Biochemist: The target is a DUF1798 domain-containing protein from Peribacillus deserti: MENRRNRLIQSTEELLELTDQIETIFNQVKEDKQERDFFEEVRPFAEAAKTLTDQWMELALEYVREENPKHIYKEQIEQAGELISTCSVQAFFPSTSLKRFKNQLQSIRYTLQAILLHIKDR

The starting minibinder has 65 residues: SALEILRNMAKAFARTIINAENGDDADDPEQDELTARTKRQLRDVLKELGGIKYSDFVKEVKAQQ

Modelled complex:
């Protein structure tokens, strides 16, 4: 139990770092407007992001199921996972909408931070 | 699976294109050129997924939004 909470904390912090990395890629791509190679750059990054997100999803869904935390729901965790996967690809395209992308990142961070606050407040 | 991951990436391409065509940047020539590049990459990914038709895939993604 304590080990599972520590793994969830670490995994959630890793996803916050990934989210920051995704935003950095997006900002660089928007600035230089150079499309990145899909098979050499986008796919390997997105696959690594998917791996981390799936690991987090398993831990976070187990936490919600077993501890029933207030105001943290299965649907929020599933949405955050889907958004991380989407953003990890969209960040590489200069055509990606700035406003929509930043709103998606804000939603991701909100869910990740809510989990950290709940675990640490226990 | 590798194919599931690749299909999800193709959905992200399609969403980017749909948003660009419906957003505040619609009809901007520079944005239109960037969107055209994204469309070409999507077509390449759809070939890897077994030759899925571009129009069918984009229509499916629109229906899910």
């Amino acid at each position: 139990m304590e080990n599972r909470r520590n793994r969830l904390i670490q995994s959630t912090e890793e996803l916050l770092e990934l989210t920051d990395q995704i935003e950095t890629i997006f900002n660089q791509v928007k600035e230089d407007k150079q499309e990145r190679d899909f098979f050499e750059e986008v796919r390997p990054f997105a696959e690594a992001a998917k791996t981390l997100t799936d690991q987090w999803m398993e831990l976070a869904l187990e936490y919600v199921r077993e501890e029933n935390p207030k105001h943290i729901y299965k649907e929020q965790i599933e949405q955050a996972g889907e958004l991380i996967s989407t953003c990890s690809v969209q960040a590489f395209f200069p055509s990606t909408s700035l406003k929509r992308f930043k709103n998606q990142l804000q939603s991701i961070r909100y869910t990740l931070q809510a989990i950290l606050l709940h675990i640490k407040d226990r | 699976s590798a194919l599931e991951i690749l299909r999800n990436m193709a959905k992200a391409f399609a969403r980017t294109i749909i948003n660009a065509e419906n957003g505040d940047d619609a009809d901007d020539p520079e944005q239109d050129e960037l969107t055209a590049r994204t469309k070409r990459q999507l077509r390449d990914v759809l070939k890897e997924l077994g030759g899925i038709k571009y129009s069918d895939f984009v229509k499916e993604v629109k229906a899910q939004q």

Where do they meet?

Structural biologist: Binder helices 1 and 2 cover the target's Phe38, Phe39, Val89 and Phe93, nearby polar residues, and the loop around Ser95. All structures and outcomes here are computed, not measured.

Biochemist: In helix 2, Leu34 rests on target Pro94 and Ser95. Keep or toss p.Leu34Glu?

Structural biologist: Toss; predicted binding worsens. No reliable pose emerges, perhaps because a carboxylate suits the nonpolar proline ring poorly.

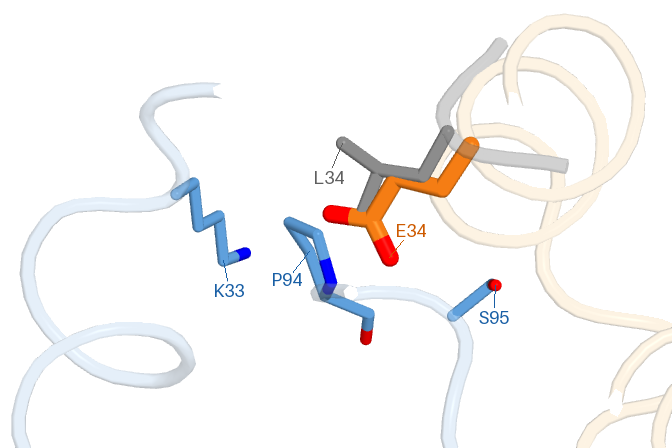
The p.Leu34Glu site, with the old side chain gray, the new orange, and target Lys33, Pro94 and Ser95 blue. These views use one predicted model apiece and draw its polar contacts as dashes; some don't hold up in repeat predictions, and the text doesn't count them.

Biochemist: p.Leu34Ser + p.Arg37Ser replaces that leucine and an arginine hydrogen-bonded to target Lys33's backbone. Would dropping it mean missing a better predicted binder?

Structural biologist: No, modelled binding declines, and placement is uncertain. Serine may be too short for either contact, but the two effects are inseparable here.

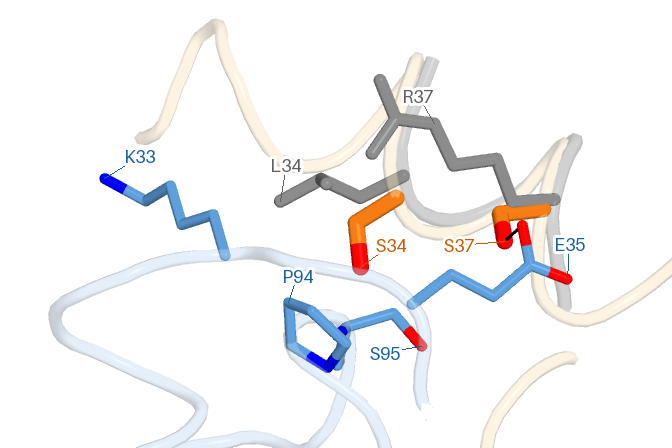
p.Leu34Ser + p.Arg37Ser beside target Lys33, Glu35, Pro94 and Ser95.

Biochemist: Ala2, in helix 1, grazes target Arg43. Would p.Ala2Trp improve on the baseline?

Structural biologist: No, a predicted setback. Tryptophan may be too bulky there, though no dependable pose confirms that.

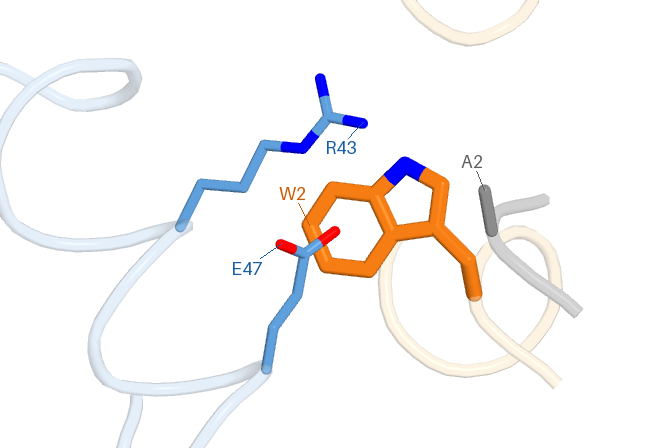
p.Ala2Trp near target Arg43 and Glu47.

Biochemist: Thr35, in helix 2, just brushes target Ser95. What happens with p.Thr35Val?

Structural biologist: Predicted binding gets much weaker, with no convincing pose. That marginal contact doesn't explain the loss.

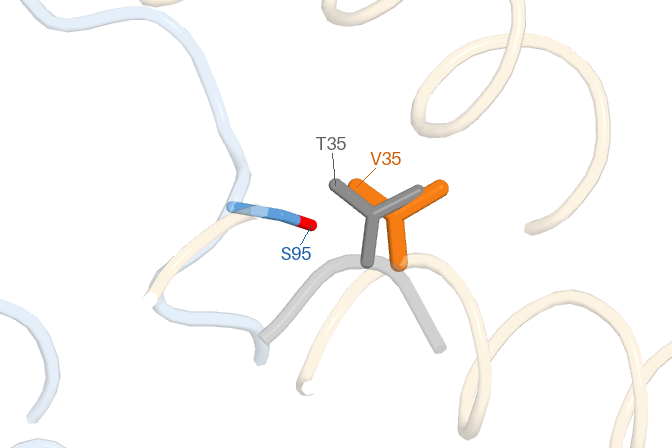
p.Thr35Val near target Ser95.

Biochemist: Thr16, in helix 1, hydrogen-bonds to target Gln90 and lies against Ser95 and Thr96. Does p.Thr16Leu gain or lose predicted affinity?

Structural biologist: It loses, and the modelled complex is uncertain. Leucine lacks the hydroxyl that this polar patch probably favors.

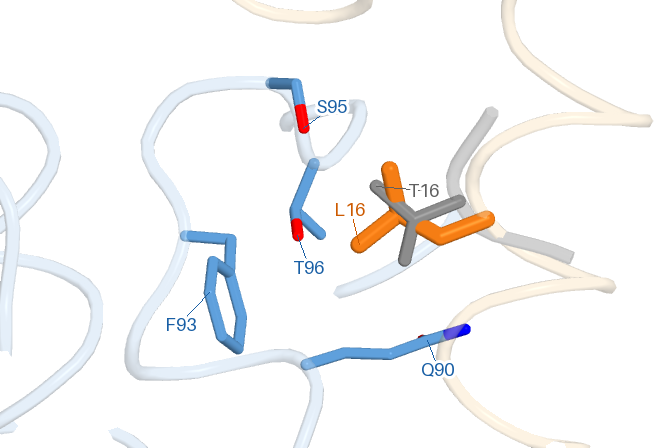
p.Thr16Leu among target Gln90, Phe93, Ser95 and Thr96.

Biochemist: Binder Ala12 sits against target Thr86 and Val89, while binder Gln31 hydrogen-bonds to target Ser95's backbone. Keep or toss p.Ala12Gln + p.Gln31Ser?

Structural biologist: Toss; computed binding worsens sharply, leaving no trustworthy pose. Crowding at 12, a lost bond at 31, or both could be responsible.

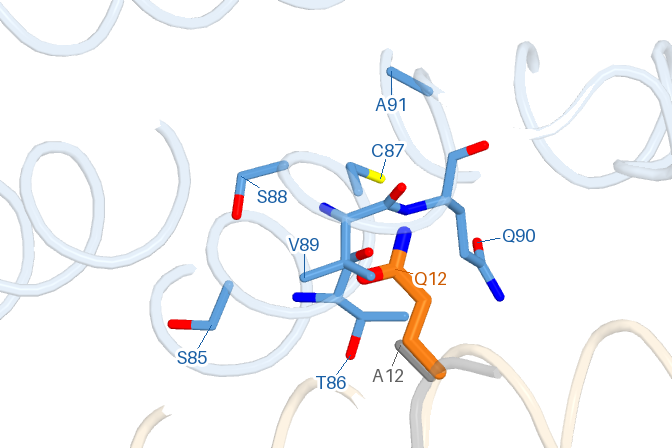
p.Ala12Gln laid onto the earlier design's pose, near target Thr86, Val89 and Gln90.

Biochemist: Arg15, in helix 1, forms a salt bridge with target Glu82 and a hydrogen bond with Thr86. Would I miss anything by skipping p.Arg15Gln?

Structural biologist: Yes, it is predicted to bind better and becomes the baseline. Gln15 only skims target Gln90, while binder Thr38 gains packing against target Phe93. Arginine's polar contacts may not repay the cost of stripping away its water.

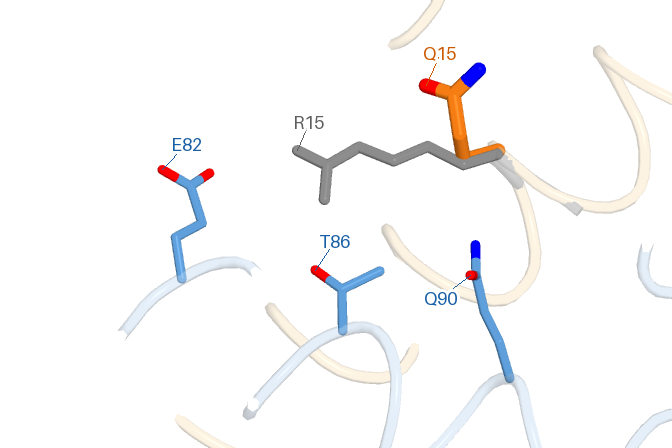
p.Arg15Gln with target Glu82, Thr86 and Gln90.

Biochemist: Binder Thr16 keeps its contacts and now also touches target Phe93. Would p.Thr16Tyr improve this baseline?

Structural biologist: No, a large predicted setback, without a clear pose. Since leucine also falls short, this spot probably needs something both small and polar.

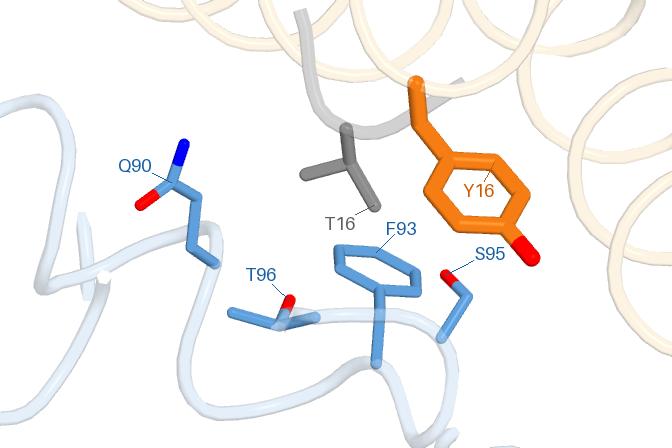
p.Thr16Tyr among target Gln90, Phe93, Ser95 and Thr96.

Biochemist: Met9 reaches from helix 1 to target Phe38, Arg43, Ala46 and Val89. What happens with p.Met9Leu?

Structural biologist: Modelled binding gets far weaker, and the binder cannot be placed reliably. Branched leucine presumably cannot thread between those residues as flexible methionine does.

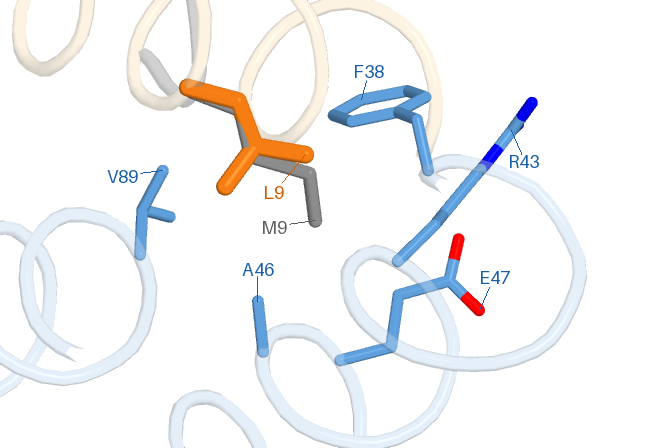
p.Met9Leu amid target Phe38, Arg43, Ala46 and Val89.

Biochemist: Binder Ser1 has no stable contact, and Ala12 still meets target Thr86 and Val89. Does p.Ser1Asp + p.Ala12Gln gain or lose?

Structural biologist: It loses predicted affinity. Asp1 makes no lasting contact either, and Gln12 keeps the packing while hydrogen-bonding to Thr86. However, binder Phe13 loses target Val89, and binder Thr16 loses its bond to target Gln90. Glutamine may displace its neighbors, though this step doesn't isolate it.

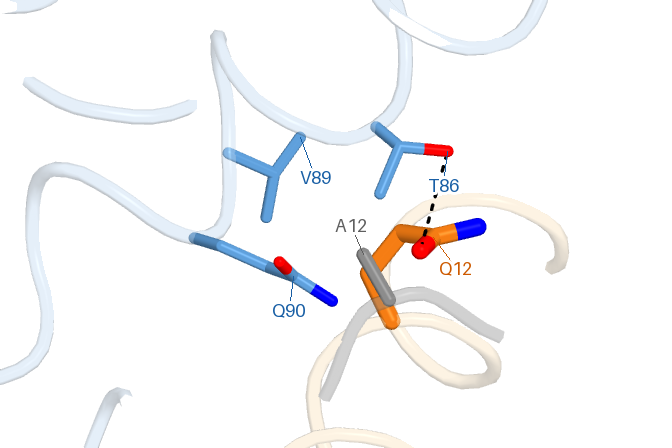
p.Ala12Gln against target Thr86, Val89 and Gln90.

Biochemist: Glu48, in helix 2, leans on target Phe39. Keep or toss p.Glu48Ile?

Structural biologist: Either; predicted binding is about the same, so the baseline retains glutamate. Isoleucine also meets Phe39, suggesting that contact needs no charge. Elsewhere, binder Glu30 loses its salt bridge to target Lys33.

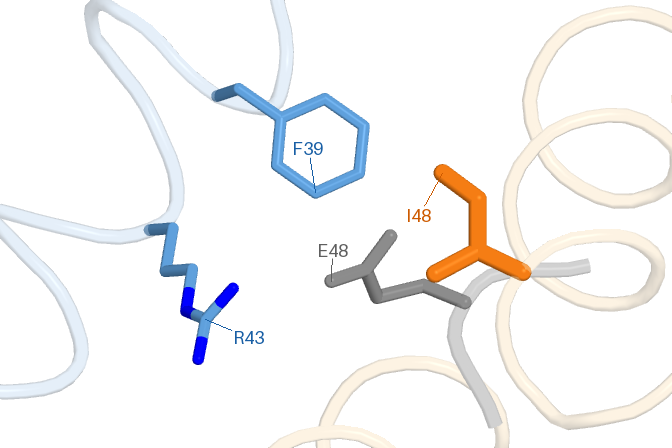
p.Glu48Ile beside target Phe39 and Arg43.

Biochemist: Phe13, in helix 1, nestles against target Phe38, Val89 and Phe93. Would dropping p.Phe13Lys cost me a better candidate?

Structural biologist: No, drop it; computed binding declines. Lys13 retains only Phe93, and binder Met9 and Ala12 lose some packing. Binder Glu4 gains a salt bridge to target Lys50, but that apparently cannot offset putting charge in a hydrophobic patch.

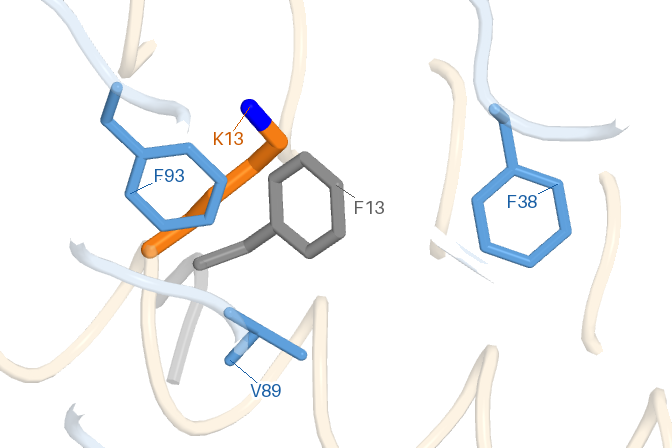
p.Phe13Lys facing target Phe38, Val89 and Phe93.

Biochemist: Back to binder Leu34, on target Pro94 and Ser95. Would p.Leu34Phe be an improvement?

Structural biologist: No, a major predicted setback, with no credible pose. Charged, small and aromatic replacements all fare worse, serine as part of a pair, so leucine's shape probably matters alongside its hydrophobicity.

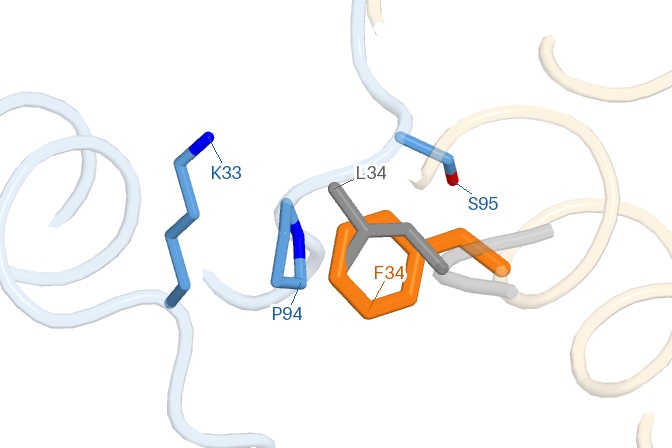
p.Leu34Phe beside target Lys33, Pro94 and Ser95.

Biochemist: What happens with p.Ala12Val, where the binder's methyl group meets target Thr86 and Val89?

Structural biologist: Expected binding gets weaker. Valine keeps both contacts and adds target Gln90, while binder Ile5 and Gln41 gain packing. The contacts don't explain the decline; valine may fit too tightly or suit the helix less well.

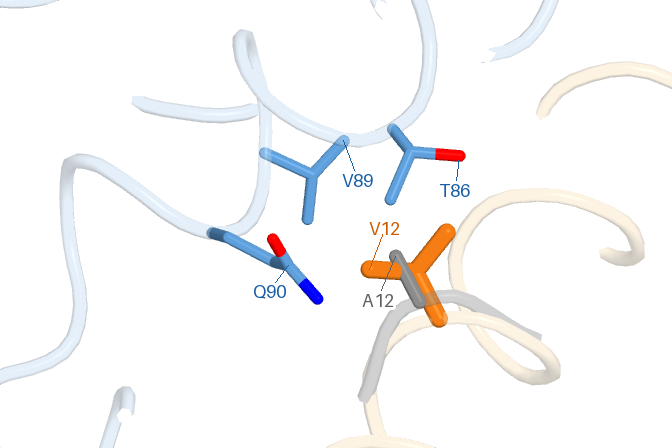
p.Ala12Val against target Thr86, Val89 and Gln90.

Biochemist: Asp44, in helix 2, hardly reaches target Phe39. Does p.Asp44Ala gain or lose?

Structural biologist: It gains greatly in predicted affinity and joins the baseline. Ala44 has no persistent contact. Binder Thr16 adds a hydrogen bond to target Thr96, and binder Asp25 pairs with target Lys30 and touches Ser97, although binder Phe13 loses target Val89. Alanine may stabilize the helix, or help by removing charge near an aromatic patch.

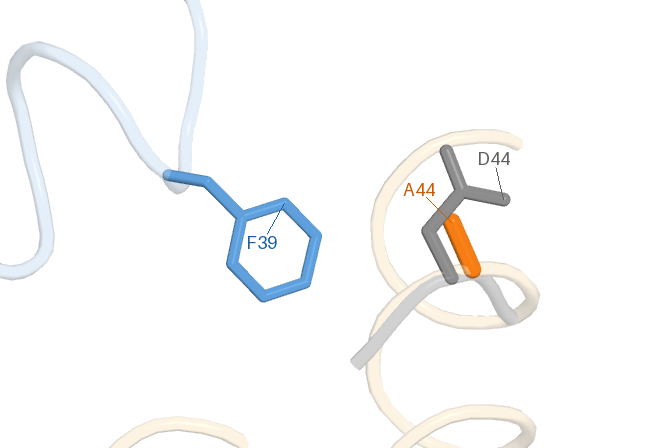
p.Asp44Ala near target Phe39.

Biochemist: Binder Phe13 now contacts target Phe38 and Phe93, and binder Thr35 still brushes target Ser95. Keep or toss p.Phe13Ile + p.Thr35Val?

Structural biologist: Keep both; predicted binding improves. Ile13 touches both rings and regains target Val89, while Val35 stays marginal. Binder Gln41 gains packing on target Phe93, while binder Asp24 and Asp25 lose target Ser97, and Asp25 its salt bridge. Isoleucine may fit the patch better, but neither substitution is isolated on this baseline, and p.Thr35Val alone does badly in the starting design.

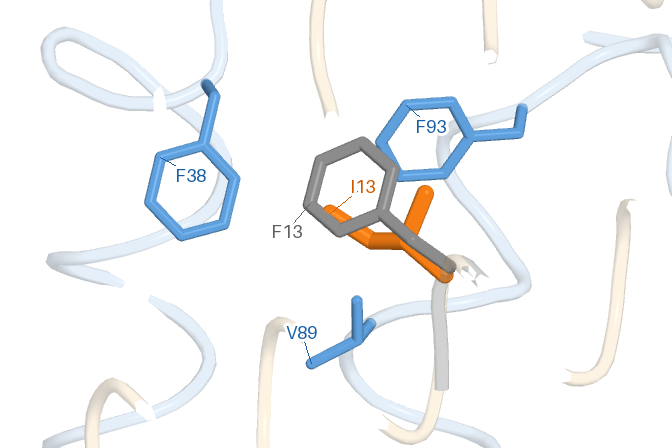
p.Phe13Ile facing target Phe38, Val89 and Phe93.

Biochemist: Which design comes out best overall?

Structural biologist: The one carrying p.Phe13Ile + p.Arg15Gln + p.Thr35Val + p.Asp44Ala, predicted to bind far better than the start, with a confidently modelled interface: SALEILRNMAKAIAQTIINAENGDDADDPEQDELVARTKRQLRAVLKELGGIKYSDFVKEVKAQQ

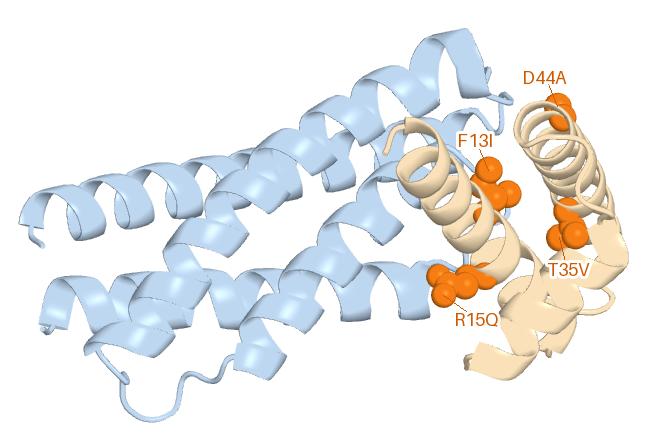
The whole final complex, with the target pale blue, the binder pale orange, and side chains that differ from the start as orange spheres.

Biochemist: So what does this target want from a binder?

Structural biologist: The predictions favor closely fitted nonpolar side chains over the target's Phe38, Val89 and Phe93: flexible methionine at binder position 9, small alanine at 12, and a hydrophobic residue such as isoleucine at 13. They also favor binder Leu34 against target Pro94, and small, polar Thr16 bonding to target Gln90 and Thr96.

Around these, binder Gln31 and Thr38 hydrogen-bond to target Ser95, and binder Gln41 to target Glu35 and the nearby backbone, though none is varied alone. Glutamine is preferred to arginine at 15 and alanine to aspartate at 44, while 48 accepts glutamate or isoleucine.

The predictions argue against added bulk at 2, 12 or 16, leucine at 9, lysine at 13, and glutamate or phenylalanine at 34. Extra contacts alone do not ensure better predicted binding.